# Editing a minibinder against a phosphoglycerate mutase family protein

The target was a phosphoglycerate mutase family protein from *Mobiluncus*.

Target sequence: MPKTLVMWRHGQTDYNKLQRIQGQIDIPLNETGIAQAREAAAGLARFPFTRVVSSPLGRAFDTAHALADRLGLSVEIDERLMERSFGDWEGLNATEIKAGWPDDFTSWRDFGDPDPEATKVELRHEVGLRVSQAYRDWADKIADGETILFVSHGSATSQGIVSLLGHDPAQWYGLHGLDNCHWAVIQSEHREPYWRIDSYNVGVSDTAVRA

Starting binder sequence: SAEVERLREEVFDLIYQHISVVSPELRREFLRIARKWRQGKRSAEEAIRKLREIIAEIRRLAQ

The two are predicted to dock like this:
């Protein structure tokens, strides 16, 4: 029986709503985000989770608790699940970034990475390495047939999954970030690349086929 | 300088067209050239020369 990894993005924050870069700034869930987490938790409760691992950032941690508390599970912390660091861009909107770093903004939008020396933005390659290593390490701690939840962020999750599947997120752009409180389901596989996507960017409305 | 802006746009277009052969390192070199020119640390003439070198290298790699 395969191991099942479920990757869940945190609920909405005011910075999501205002289209400001959060990165590793500890912006809390807003009222919509809290409601999203409660609603998504009802859909996710169908999985037989035995472990919940979260980014330490409050928006992810609080999202994790919406489900973990319902299931009687503790929330374990792994700092490798933190959002992509956006360095000097944290707190800024697109207009402010473009005004200060026009060429880096174009490079980020079109090719995924600005100059890390100029912006302090973490490379997609490095995000993929740290997040996928967290996925592998935790997967090694569970038995075949077990299901583990990871609660994290948009860039971290998409770049971590790309890396887990054996691609470099700095050169392979086939996955966009999850929507707030949407999740992906990844299963272990004995053939290369040893992991497969079962589903991607699933929301609670996708699980409610009758009503 | 209008010529610097035109060459900058040409480099972005070439990177877009040839993403598979343009290394992140070459892209970062381009970004440094553009940034130093915007900061006044590099003349328009010098920026033009360096951008033309980047364009030539991308075209060589795309062969």
């Amino acid at each position: 029986m395969p191991k099942t990894l479920v990757m869940w993005r945190h609920g909405q924050t005011d910075y999501n709503k205002l289209q400001r870069i959060q990165g590793q700034i500890d912006i809390p869930l807003n009222e919509t985000g809290i409601a999203q987490a409660r609603e998504a938790a009802a859909g996710l409760a169908r999985f037989p989770f035995t472990r919940v691992v979260s980014s330490p950032l409050g928006r992810a941690f609080d999202t994790a608790h919406a489900l973990a508390d319902r299931l009687g599970l503790s929330v374990e912390i792994d700092e490798r699940l933190m959002e992509r660091s956006f360095g000097d861009w944290e707190g800024l909107n697109a207009t402010e970034i473009k005004a200060g770093w026009p060429d880096d903004f174009t490079s980020w939008r079109d090719f995924g990475d600005p100059d890390p020396e100029a912006t302090k933005v973490e490379l997609r390659h490095e995000v993929g390495l740290r997040v996928s290593q967290a996925y592998r390490d935790w997967a090694d701690k569970i038995a075949d047939g077990e299901t583990i939840l990871f609660v994290s962020h948009g860039s971290a999750t998409s770049q971590g999954i790309v890396s887990l599947l054996g691609h470099d997120p700095a050169q392979w752009y086939g996955l966009h970030g999850l929507d707030n409180c949407h999740w992906a389901v990844i299963q272990s596989e004995h053939r290369e690349p040893y992991w497969r996507i079962d589903s991607y960017n699933v929301g609670v409305s996708d699980t409610a086929v009758r009503a | 300088s209008a010529e610097v802006e035109r060459l900058r746009e040409e480099v972005f277009d070439l990177i877009y067209q040839h993403i598979s052969v343009v290394s992140p390192e070459l892209r970062r070199e381009f970004l440094r050239i553009a940034r130093k020119w915007r900061q006044g640390k590099r003349s328009a003439e010098e920026a033009i020369r360096k951008l033309r070198e980047i364009i030539a290298e991308i075209r060589r790699l795309a062969q």

All structures and binding outcomes here were predicted by a computer model that scored the interface, and none was measured.

## Helix 2 and the target's aspartates

The first mutant carried R35->E in binder helix 2, and its predicted binding was far weaker. R35 had formed salt bridges with target D104 and D115 and rested against target A118, whereas the mutant could not be placed reliably. A negative side chain probably turned attraction to these aspartates into repulsion. The starting design remained the baseline.

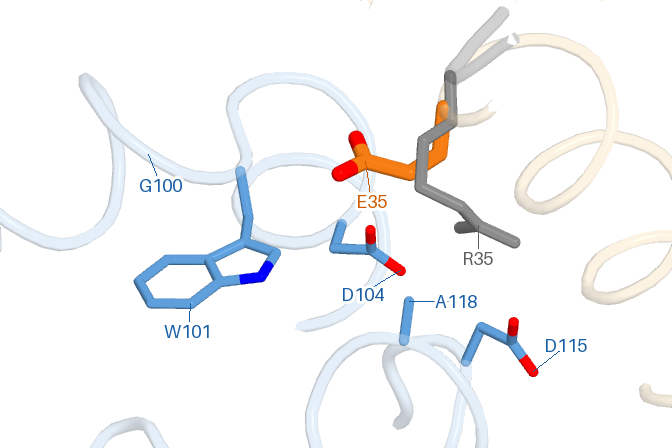
R35->E near target D104, D115 and A118, with the old side chain gray, the new one orange and target residues blue. In every panel, a dashed line is a polar contact in that particular model; some don't hold up in repeat predictions, and the text doesn't count them.

Next door, A34->R was predicted to be strongly deleterious. The alanine had lain against target D103, and with arginine the model found no convincing binding mode. An attractive charge was evidently not enough, perhaps because binder R8 and R38 already paired with that aspartate.

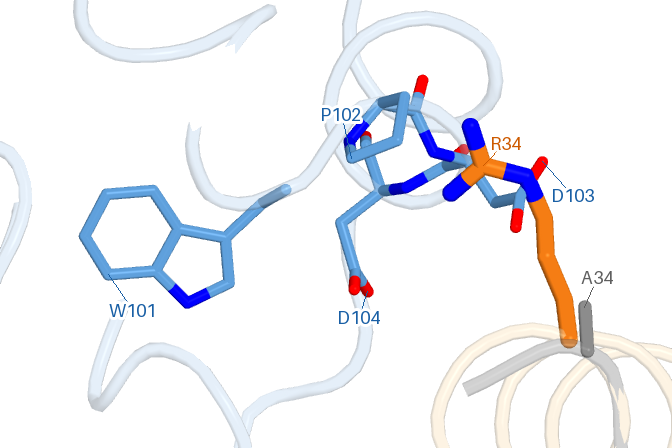
A34->R, overlaid on the baseline pose beside target W101, P102, D103 and D104.

At the same position, A34->M was superior by the score. Methionine kept the contact with target D103, while binder R8 gained a hydrogen bond to target T106 and binder F12 gained contact with target S107. The longer, uncharged side chain may have seated helix 1 more favorably. This mutant became the baseline.

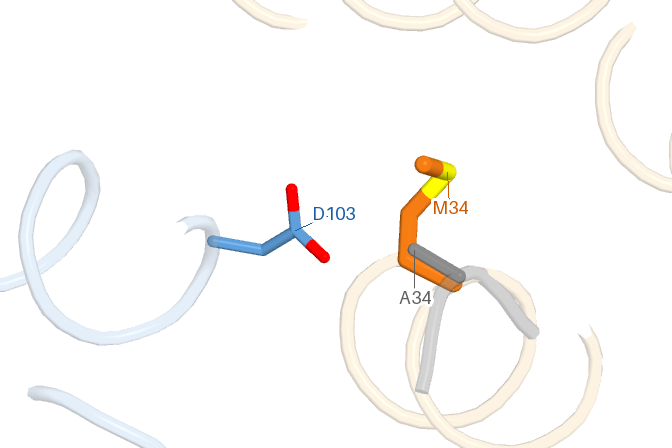
A34->M beside target D103.

One turn along the helix, R38->D made predicted binding much weaker and was discarded. R38 had touched target P102 and formed a salt bridge with target D103. The mutant had no dependable placement, plausibly because the short aspartate lost that reach and brought like charges together.

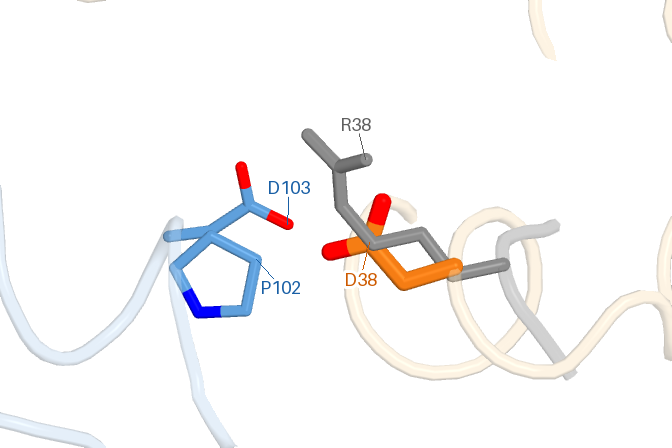
R38->D, overlaid on the baseline pose near target P102 and D103.

## Along the target helix from D103 to F111

In binder helix 1, R8->I was far inferior by the score. R8 had lain against target D103, forming a salt bridge with it and a hydrogen bond with target T106. Isoleucine can make neither polar interaction, which may explain why the modelled complex became uncertain.

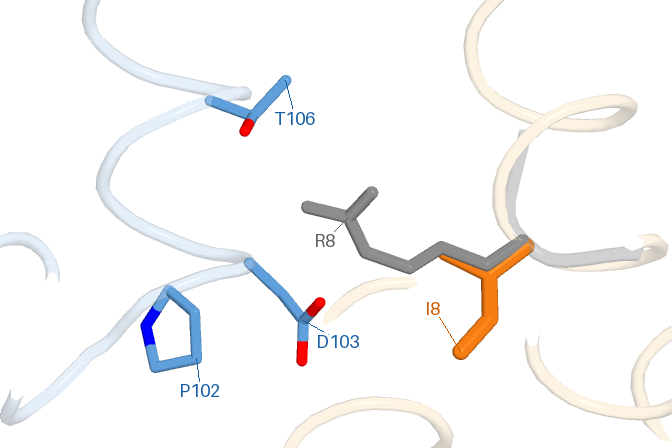
R8->I, overlaid on the baseline pose near target P102, D103 and T106.

The edit Y16->R, also in helix 1, was predicted to be beneficial. Tyrosine had packed against target F111, and arginine preserved that contact while adding a salt bridge to target D110. Arginine probably suited this spot because its hydrocarbon stem can lie along a ring while its charged tip reaches a carboxylate. R16 joined M34 in the baseline.

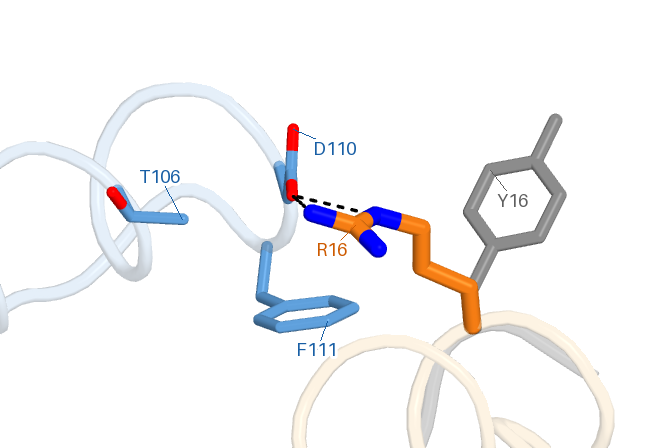
Y16->R with target T106, D110 and F111.

The reversion M34->A gave weaker predicted binding. Alanine still touched target D103, but binder R8 lost its hydrogen bond to target T106, and binder F12 lost contact with target S107. These were the very interactions that had arrived with methionine, supporting an indirect role for it. M34 was retained.

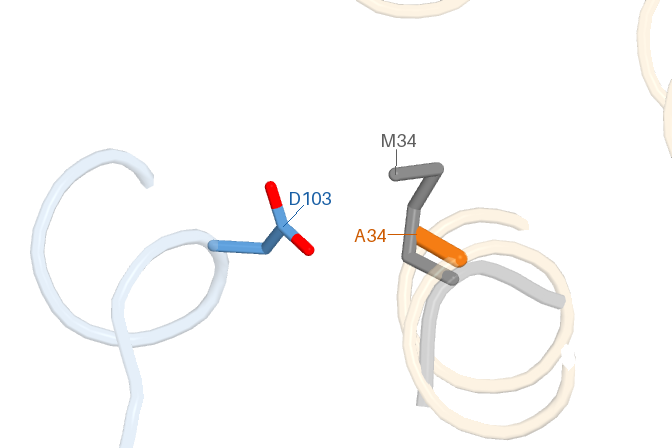
M34->A beside target D103.

With F12->W in helix 1, predicted binding was far weaker. Like phenylalanine, tryptophan contacted target D103, T106, S107 and F111, and it added a hydrogen bond to D103. However, binder R8 no longer bonded to target T106, and binder R16 came away from target F111. The larger ring seemed to gain its bond at its neighbors' expense.

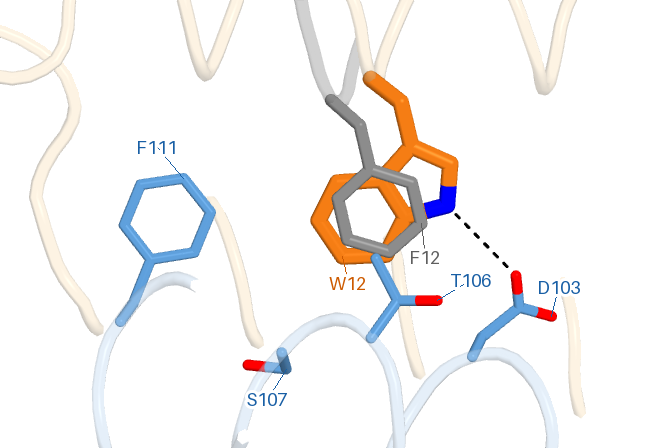
F12->W among target D103, T106, S107 and F111.

The M34->E mutant was greatly inferior by the score. Methionine had rested on target D103, which would be expected to repel glutamate, and no reliable complex emerged. Since arginine had also fared badly here, the position appeared to prefer an uncharged side chain.

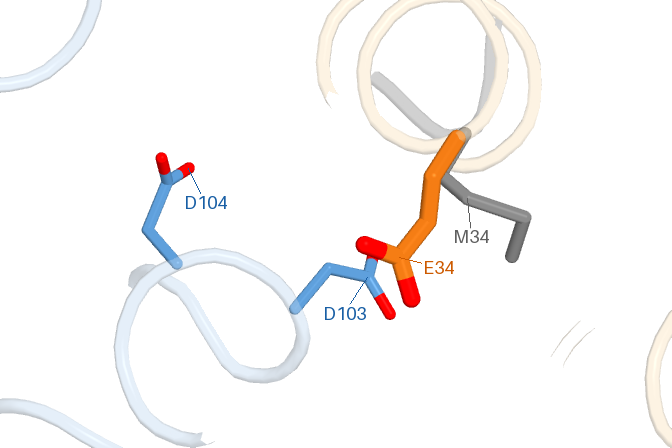
M34->E, overlaid on the baseline pose near target D103 and D104.

## Helix 2 and the target loop around D115

Early in binder helix 2, R27->Y was predicted to be highly deleterious. R27 had hydrogen-bonded to target S107 and leaned on target F111, whereas tyrosine only grazed target S107 and D113. Binder R28 also exchanged its contact with target D115 for one with L123. The rigid ring probably could not follow the path of the flexible arginine.

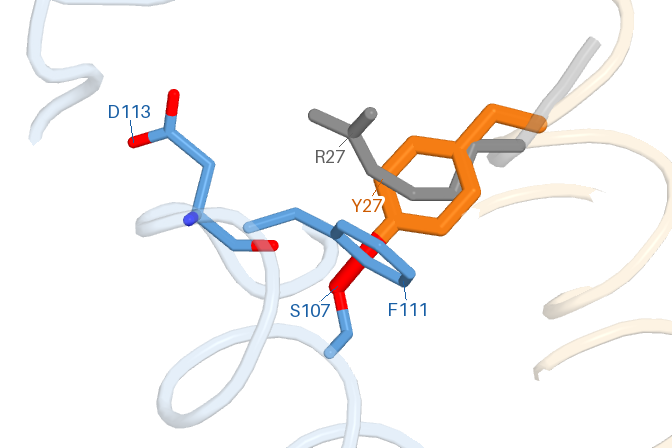
R27->Y with target S107, F111 and D113.

Predicted binding was much weaker after R35->V. In this baseline, R35 paired with target D115 and touched target A118, while the valine mutant could not be positioned with confidence. Valine adds no negative charge, so repulsion was unlikely to be the whole explanation for the earlier glutamate result. Losing the arginine itself appeared costly.

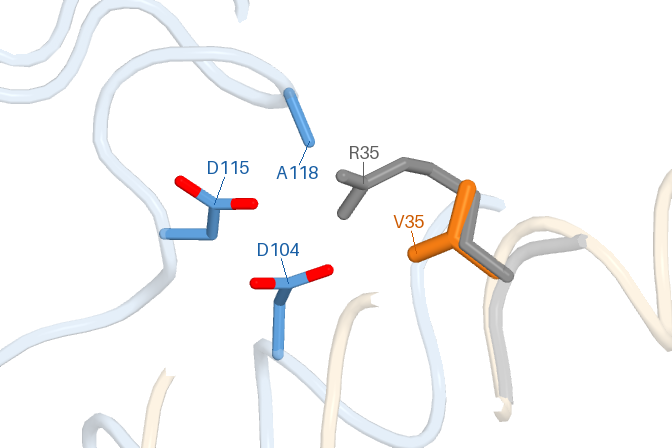
R35->V, overlaid on the baseline pose near target D104, D115 and A118.

By the score, L31->Y was far inferior to the baseline. Leucine had fitted among target D103, S107 and D115, between the target's helix and loop. The model settled on no trustworthy arrangement for the mutant, suggesting that this space was too tight for tyrosine.

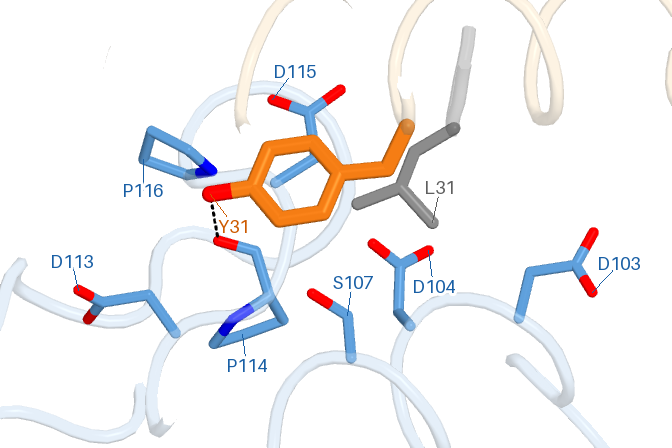
L31->Y, overlaid on the baseline pose near target D103, S107, D115 and their neighbors.

The edit R28->M was predicted to be roughly neutral and was not carried forward. R28 had packed against target D115 and P116 without a salt bridge. Methionine kept those contacts and also reached target P114, so a long side chain seemed to serve here with or without a charge.

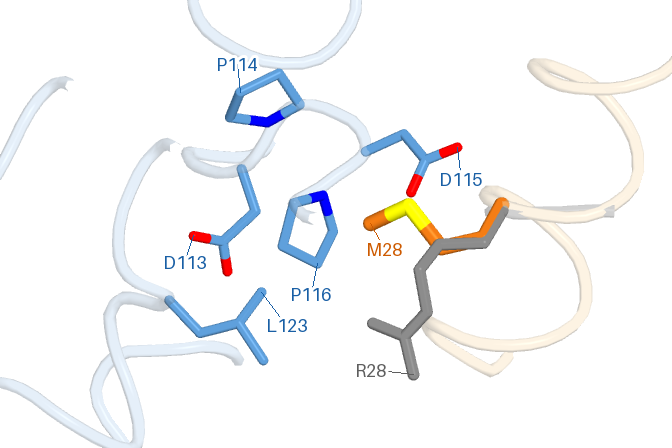
R28->M with target D113, P114, D115, P116 and L123.

For R27->E, predicted binding was far weaker. Glutamate still hydrogen-bonded to target S107 but lacked arginine's contact with target F111, as tyrosine had. That shared loss suggested that covering the ring mattered, and the acidic surroundings may have further penalized glutamate.

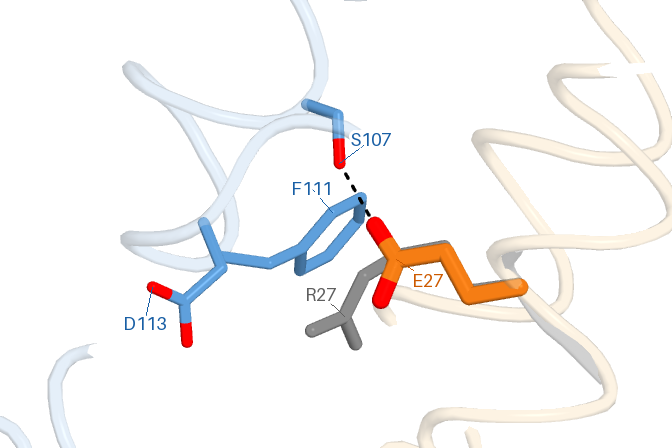
R27->E with target S107, F111 and D113.

## The center and rim of the interface

Back in helix 1, F12->Y was predicted to be strongly deleterious. Tyrosine kept phenylalanine's contacts with target T106 and F111 and hydrogen-bonded to the backbone of target D103, but it no longer packed against D103 or S107. As with tryptophan, a new hydrogen bond apparently could not make up for a disturbed fit.

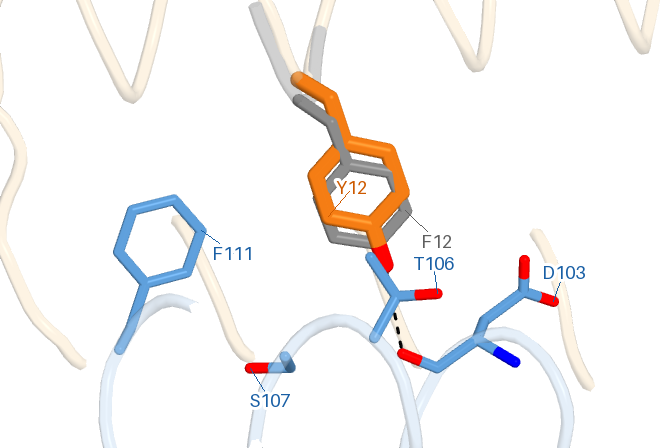
F12->Y among target D103, T106, S107 and F111.

Near the start of helix 2, P24->A left predicted binding about the same. Proline had only brushed target Q171, and alanine made no consistent contact, so this rim position probably contributed little. The baseline kept P24.

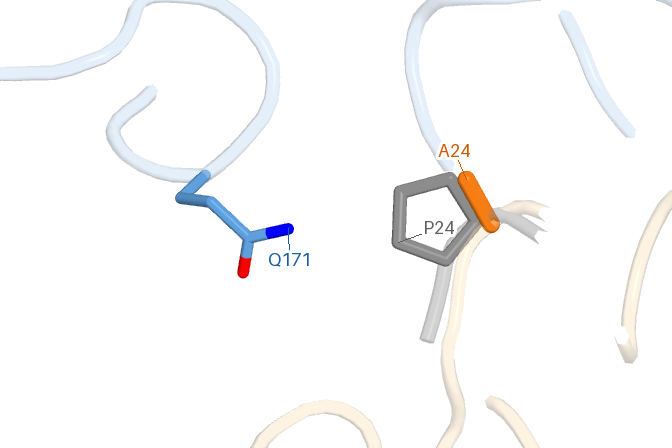
P24->A near target Q171.

The R8->F mutant was far inferior by the score. Phenylalanine still touched target D103, but the salt bridge to it and the hydrogen bond to target T106 were gone. Binder F12, R27 and R28 also lost interactions with target D103, S107 and D115, respectively. New ones linked binder I19, R27 and R28 to target Q171, A170 and L123, suggesting a shift into a less favorable position.

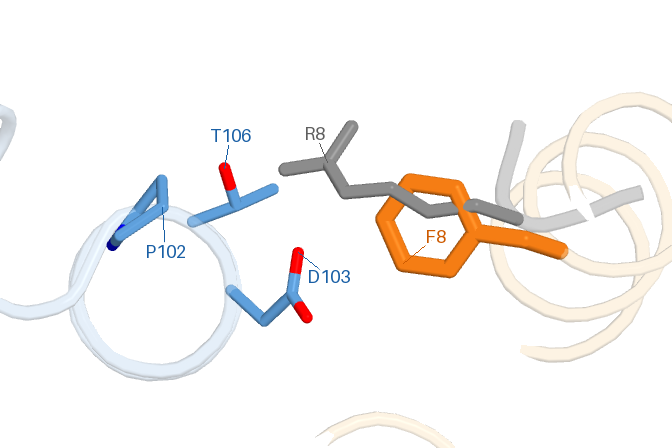
R8->F with target P102, D103 and T106.

## What the target wants from a binder

The best design carried A34->M and Y16->R. Its predicted binding was far stronger than that of the starting design, and its interface was modelled with confidence.

Final binder sequence: SAEVERLREEVFDLIRQHISVVSPELRREFLRIMRKWRQGKRSAEEAIRKLREIIAEIRRLAQ

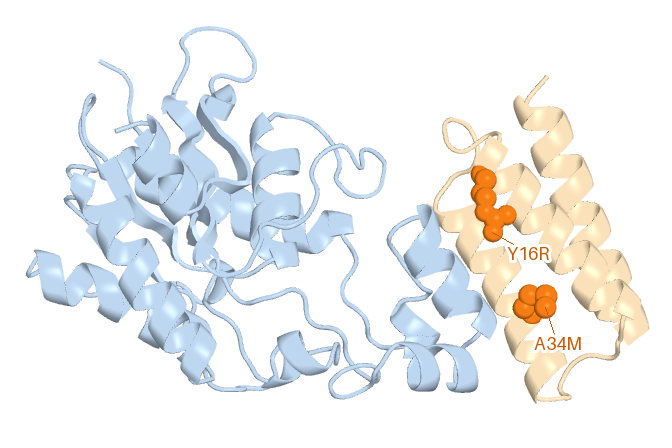
The final complex, with the target pale blue, the binder pale orange and the side chains from Y16->R and A34->M as orange spheres.

The predictions favored a binder that met this acidic surface with well-placed arginines: R8 and R38 for target D103, R16 for target D110, and R35 for target D115. Binder F12, I15, R16, I19 and R27 covered target F111, although I15 and I19 were never edited. Among the side chains tried, the binder did best with phenylalanine at 12, arginine at 27, leucine at 31 and methionine at 34, while positions 24 and 28 each tolerated a substitution.

The predictions disfavored replacing binder R8, R27, R35 or R38, introducing acidic residues opposite the target's aspartates, placing either charge at binder position 34, and enlarging binder F12 or L31, even where the larger side chain offered a new hydrogen bond.